Designing a minibinder for a phosphoglycerate mutase family protein

The target was a phosphoglycerate mutase family protein, with this sequence: MKNIITIQHTQSVHHTNGMIGAWTDWELTALGKQQAFNIGEALRKEVADQHYVMYASDLLRTRQTADIVASSLEIVPIYKKELRELNLGSATGKSVEWLHKNQVKQDMRTSSLDYKLLPDAESKRDLYDRLLPFLHEMQNSREENIIIVSHGGTLSMLFYMWHNHDINNLENTEFRGLPGGVSVLNENDKGVRIIRKLNDLSYLSYPVK

The starting binder was: MKYEVSPYEKNGNVYVFIMSFENGKIKGAKLFEISLEKKKEIEKKYEKYKVGNSYIIDEEKYKELIKFIEK

Folding the sequences together gives this model.
């Protein structure tokens, strides 16, 4: 059995300045730090006395989110490079505008699974392949209660993989989230995989208009 | 104890978010709404303690900061 909580890192500087996230090592904004604290305090109430192990991407924005949340839960994150966002290669350190001008045009005959925005970037297949050993390790672990702190693209892939979807149907599926979204997944004793929450933003305590 | 002070603006309002640390562990946090003038004074006063987009200060400076915010 597994109980999985996922957190997409909260607001990062690159969300405010027109820059590429990917493997550029941006920090959280001040608002992003406050958002991560709110998530941690909300989760502390929801998980109560249950023990959770936390895995997090090792990029700064996810380390910061994870450290803040983990503090509320009195746990210590285990950082995993496998949980990084899609690597965009030569776009590291570049703006979104630069990427739009320099990215490779997608060939309609080439599967989107193998498409690379730049020759040295990861494709979706590359991301799937590096996440597969992590998912297998997590599924075979004795730990039943798991928190994963990661990025939008990586979490979308993990949600896809959680349902054992055929990799060849990936181009028809996306689980798009926003910074600070929280998801809750289970696997029961019969092996049924259940999404209970998907990309829930209520943990951020957004101002209600 | 160390304190990470993160002033910011959102939707025409000005805030300072402060996290406290003991032995590298986050122990708590506070959020204050402040004036733009106070934000500028904080940024000027603590400039030499800047790390990234925040200011890392000790407990003595934190106590001074809280008095400044609350007056």
């Amino acid at each position: 059995m597994k109980n999985i909580i996922t957190i997409q890192h909260t607001q990062s500087v690159h969300h405010t300045n027109g820059m590429i996230g990917a493997w550029t090592d941006w920090e959280l904004t001040a608002l992003g730090k406050q958002q991560a604290f709110n998530i941690g305090e909300a989760l502390r109430k929801e998980v109560a006395d249950q023990h959770y192990v936390m895995y997090a991407s090792d990029l700064l924005r996810t380390r910061q989110t994870a450290d803040i949340v983990a503090s509320s839960l009195e746990i210590v994150p285990i950082y995993k490079k496998e949980l990084r966002e899609l690597n965009l290669g030569s776009a590291t350190g570049k703006s979104v505008e630069w990427l739009h001008k320099n990215q490779v045009k997608q060939d309609m005959r080439t599967s989107s699974l193998d498409y690379k925005l730049l020759p040295d970037a990861e494709s979706k297949r590359d991301l799937y392949d590096r996440l597969l050993p992590f998912l297998h390790e997590m599924q075979n672990s004795r730990e039943e209660n798991i928190i994963i702190v990661s990025h939008g693209g990586t979490l979308s892939m993990l949600f896809y993989m959680w349902h054992n979807h055929d990799i060849n149907n990936l181009e028809n599926t996306e689980f798009r989230g926003l910074p600070g979204g929280v998801s809750v997944l289970n696997e029961n004793d019969k092996g049924v995989r259940i999404i209970r929450k998907l990309n829930d933003l209520s943990y951020l305590s957004y101002p209600v208009k | 104890m160390k304190y990470e002070v993160s002033p910011y603006e959102k939707n025409g309002n000005v805030y300072v978010f402060i996290m406290s640390f003991e032995n590298g562990k986050i122990k708590g946090a506070k959020l204050f709404e402040i004036s733009l003038e106070k934000k500028k004074e904080i940024e000027k006063k603590y400039e030499k303690y800047k790390v990234g987009n925040s200011y890392i200060i000790d407990e003595e400076k934190y106590k001074e900061l809280i008095k400044f915010i609350e007056k």

All structures and outcomes described here are computed predictions that have not been verified by experiment.

The first step mutated the binder with S6->K and A29->R, and it was predicted to bind far less readily. S6, on the first strand, had rested against the target's A30, and A29, on the third, against its F37. The variant could not be placed reliably on the target, perhaps because long, charged side chains crowded these spots. The starting design remained the running best.

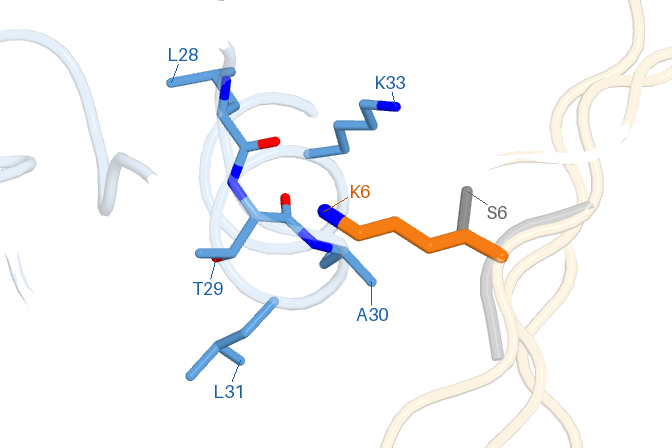
S6->K laid onto the earlier pose near target A30 and K33, with the old side chain gray, the new one orange and target residues blue. In every panel, a dashed line is a polar contact in that particular model; the discussion ignores those that don't recur across predictions.

With E4->D, K10->D and E33->F, predicted binding went down. D4 kept the salt bridge to target K33, but D10 only grazed target L31, where the longer lysine had packed. Binder position 33 made no lasting contact either way. Elsewhere, the binder's own L31 gained packing on target Q34, while its N53 lost a hydrogen bond to target K33. The losses probably outweighed the gain, and the mutations were dropped.

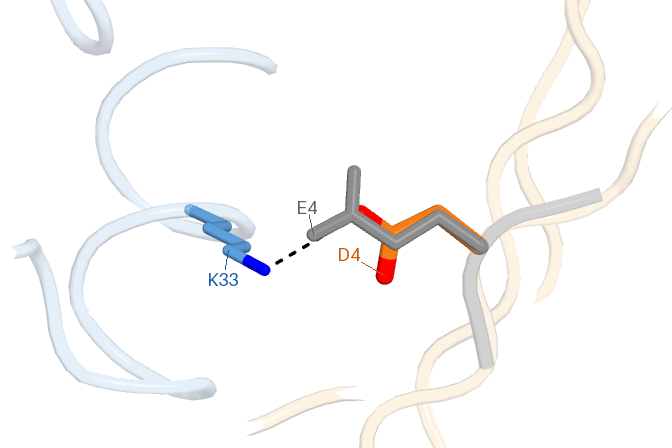
E4->D beside target K33.

Together, A29->G and F68->L appeared to favor binding in the model. Without its methyl group, binder position 29 only brushed target F37 and V208, and position 68, in the second helix, had no persistent target contact before or after. The contacts did not explain the gain. Both mutations entered the running best.

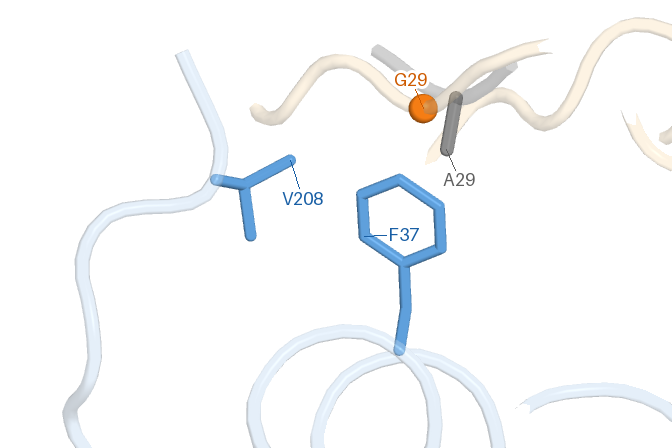
A29->G with target F37 and V208.

Next, S6->V, I26->Q and L31->T were predicted to compromise binding severely. V6 still lay against target A30. On the third strand, Q26 traded packing on target I68 for a hydrogen bond to its backbone, while touching F37 and S71. T31 hardly reached target Q34, although binder Y8 now packed there. Making two hydrophobic contacts polar may have been costly, but the valine could also have contributed. None was kept.

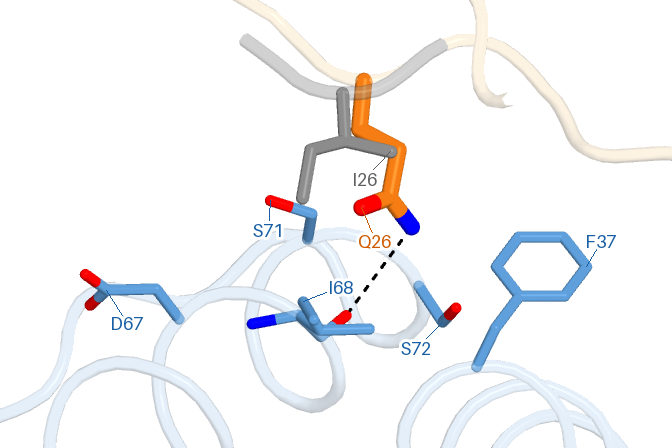
I26->Q among target F37, D67, I68, S71 and S72.

Once F17->N, G28->A and N53->Q were made, the binder was expected to grip far more loosely than the running best. F17, on the second strand, had covered target K33, Q34 and F37, a surface that a small amide would struggle to fill. G28 had skimmed target F37, and the loop residue N53 had hydrogen-bonded to target K33 and the L28 backbone, bonds that a longer side chain might misalign. No dependable binding arrangement emerged, and the variant was set aside.

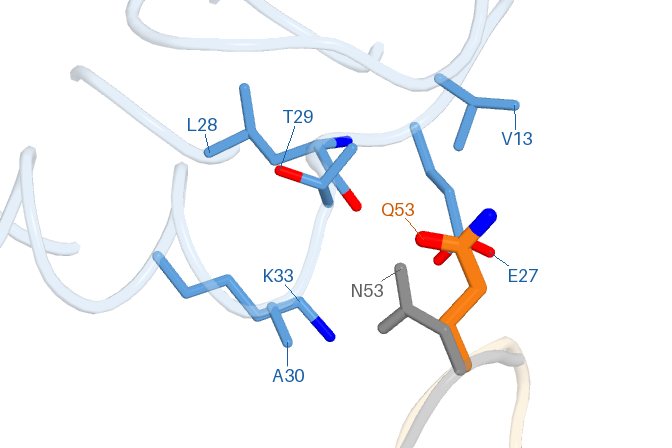
N53->Q laid onto the earlier pose near target E27, L28 and K33.

The following step brought K10->W and G52->N, and the binder was predicted to bind less readily. W10 packed on target L31 as lysine had, N52 settled against target E27, which glycine had scarcely reached, and binder Y8 gained a hydrogen bond to target Q34. These added contacts left the decline unexplained, and the running best stood.

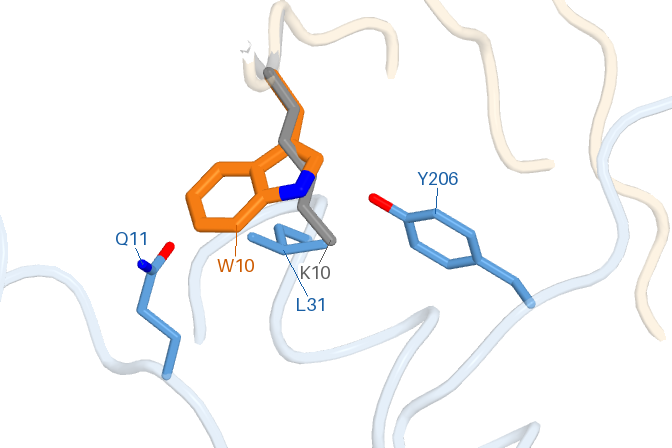
K10->W with target Q11, L31 and Y206.

For P7->G, F17->K and N53->D, computed binding fell sharply. The model found no convincing placement. P7 had only grazed target A30, but glycine may have loosened its strand. Lysine would replace the binder's aromatic ring with a positive charge near target K33, and aspartate, unlike asparagine, normally cannot donate a side-chain hydrogen bond. Any of these could have mattered, and all were discarded.

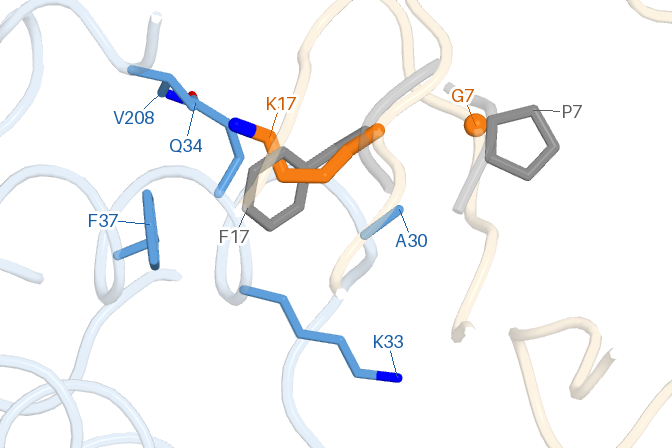
F17->K and P7->G laid onto the earlier pose near target A30, K33, Q34 and F37.

As a group, K10->H, G52->S and K61->N appeared to favor modelled binding. H10 preserved the packing on target L31, and S52 formed a hydrogen bond to target E27 in place of glycine's glancing contact. A small hydroxyl is a good partner for a carboxylate, so this bond plausibly helped, though its effect was not isolated. Binder position 61, in the second helix, made no regular contact. All three were carried forward.

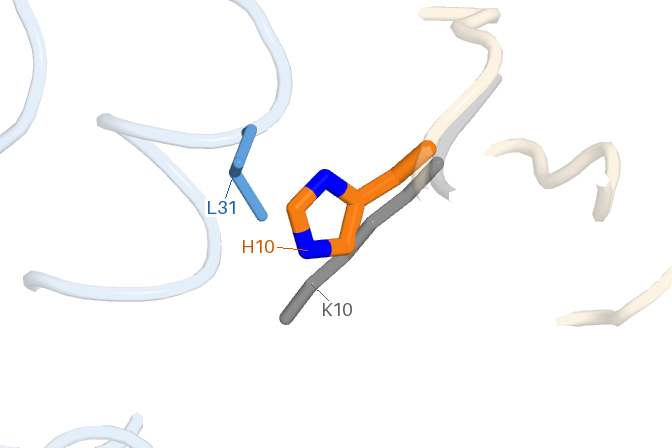
K10->H beside target L31.

E9->R, H10->Y and I26->F were then predicted to compromise binding. Binder position 9 stayed out of lasting contact, and Y10 still packed on target L31. F26 retained target I68 and S71, reached F37, and made a backbone hydrogen bond to S71. The contacts offered no clear cause, though this was the second setback involving a large aromatic at position 10. The running best was unchanged.

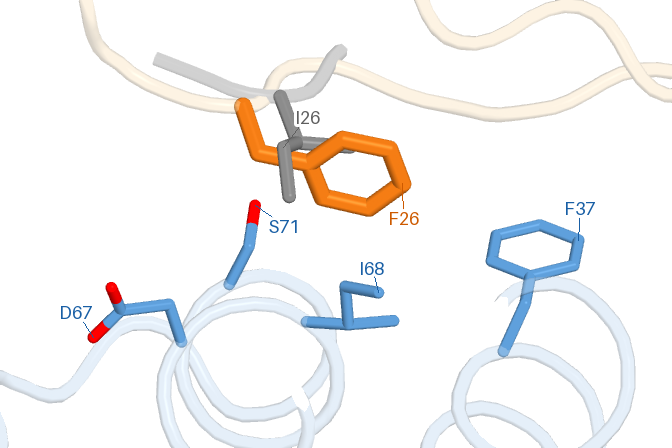
I26->F among target F37, D67, I68 and S71.

With F17->R, M19->Q and L31->F, the expected grip became much looser, and no trustworthy complex was found. Binder M19, near F17 on the second strand, had packed on target K33 and I68, and binder L31 on target Q34. Two neighboring hydrophobic side chains became polar, probably undermining the packing along that strand. As before, a polar replacement for F17 came with other mutations, so its own share was uncertain. The variant was dropped.

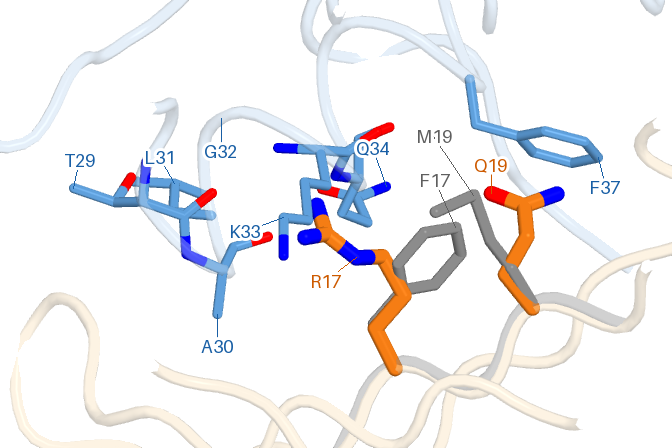
F17->R and M19->Q laid onto the earlier pose near target K33, Q34 and F37.

The next step made N11->E, N13->K and M19->L, and the binder was predicted to bind more readily. Binder positions 11 and 13 had no sustained target contact in either form. L19 kept the packing on target I68 but no longer packed on K33. Leucine is less flexible than methionine and may have suited that hydrophobic spot, although the new charges could have helped indirectly. This became the running best.

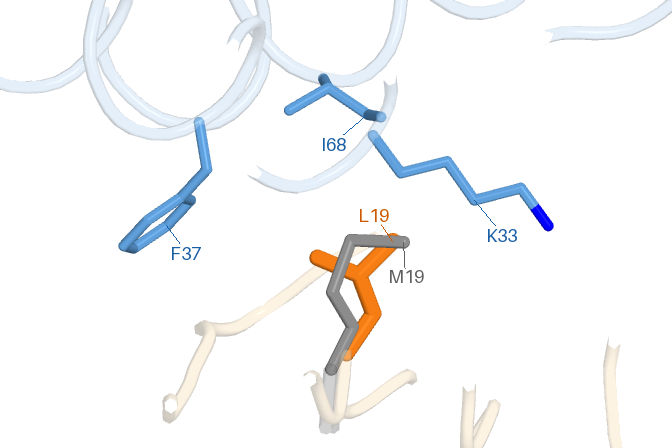
M19->L with target K33, F37 and I68.

After Y8->Q, Y15->K and L19->V, predicted binding dropped steeply. The binder's Y8 ring had lain across target A30 and L31, and the shorter valine at 19 might not reach target I68. Y15 had made no steady target contact but may have supported the binder's sheet. The model could not settle on a placement, so these explanations stayed tentative, and nothing was retained.

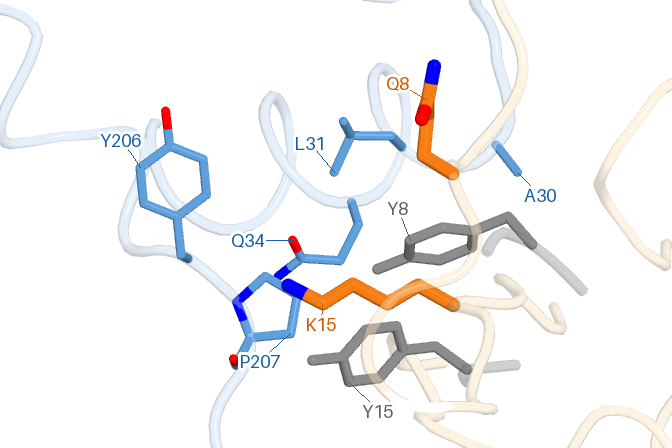
Y8->Q and Y15->K laid onto the earlier pose near target A30, L31 and Q34.

In combination, S6->N, Y15->R and L19->F appeared to disfavor binding strongly in the prediction. The binder sat differently on the target. N6 left target A30 and only brushed E27, K33 and Q64. R15 formed a salt bridge with target D67 and a hydrogen bond to Y79, while F19 packed on K33 and I68. These attractive contacts apparently did not repay the loss of the original arrangement, and the running best stayed.

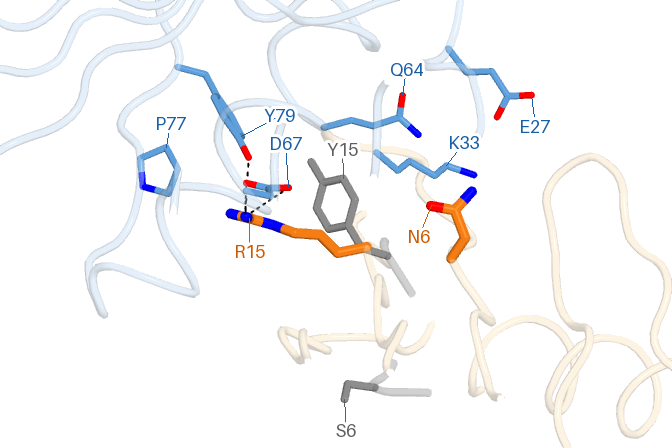
Y15->R and S6->N, with the old binder laid onto the new pose, near target E27, K33, Q64, D67 and Y79.

E11->A and N53->F were predicted to weaken binding. Binder position 11 remained without a stable contact. F53 packed on target V13 and E27 but gave up asparagine's hydrogen bonds to K33 and the L28 backbone. This polar site probably needed those bonds more than extra bulk. Neither mutation was kept.

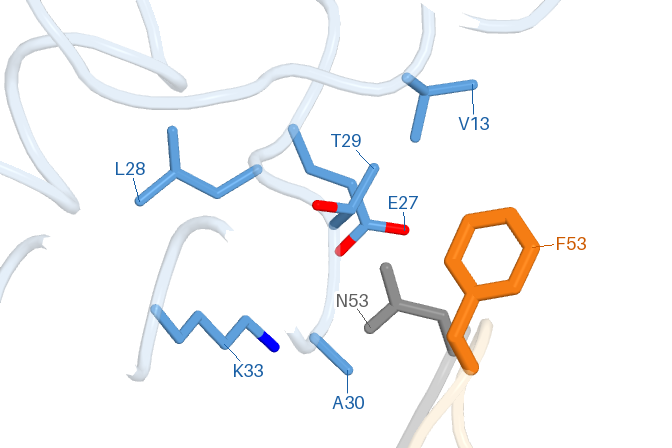
N53->F among target V13, E27, L28 and K33.

Once S6->V and E33->N were made, the binder was expected to hold on far more loosely than the running best. V6 still touched target A30, and binder position 33 had no consistent contact, but binder E4 lost its packing on target K33. Both variants containing V6 fared much worse, suggesting that a branched side chain fitted poorly here, though it was never tested alone. This pair was discarded too.

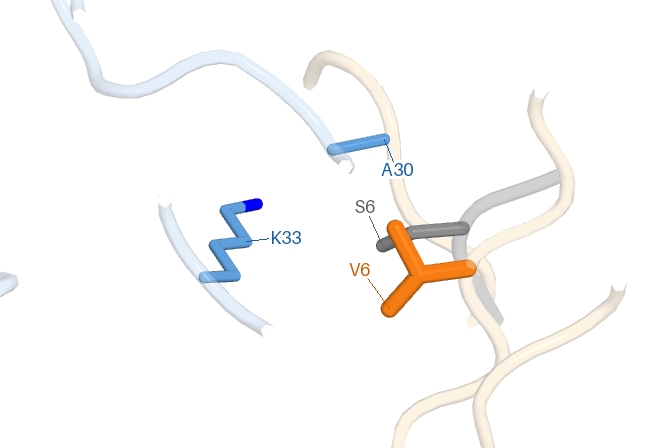
S6->V with target A30 and K33.

The best design overall carried A29->G, F68->L, K10->H, G52->S, K61->N, N11->E, N13->K and M19->L. It was predicted to bind far better than the start, with a confidently modelled interface. Its sequence was: MKYEVSPYEHEGKVYVFILSFENGKIKGGKLFEISLEKKKEIEKKYEKYKVSNSYIIDEENYKELIKLIEK

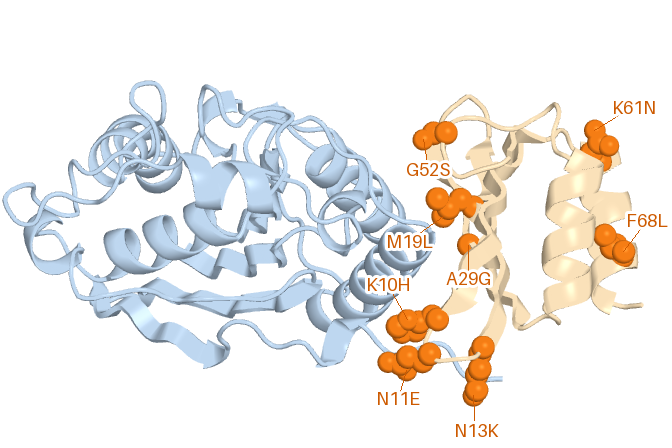
The final complex, with the target pale blue, the binder pale orange and side chains that differ from the start as orange spheres.

For this target, the predictions favored hydrophobic packing from the binder's strands onto two helices: Y8 on target A30 and L31, F17 on K33, Q34 and F37, L19 on I68, I26 on D67, I68 and S71, and the binder's L31 on Q34. They favored small residues at binder positions 6 and 29, serine and glycine, and histidine at 10 against target L31. The polar contacts called for an acid at binder position 4 to pair with target K33, and short hydrogen-bonding residues in the loop: S52 for target E27, N53 for K33 and the L28 backbone, and S54 for K33.

Since mutations always came in groups, the warnings are inferences. The predictions argued against polar replacements at binder positions 8, 17, 19, 26 and 31, larger side chains at 6, arginine at 29, large aromatics at 10, and giving up N53.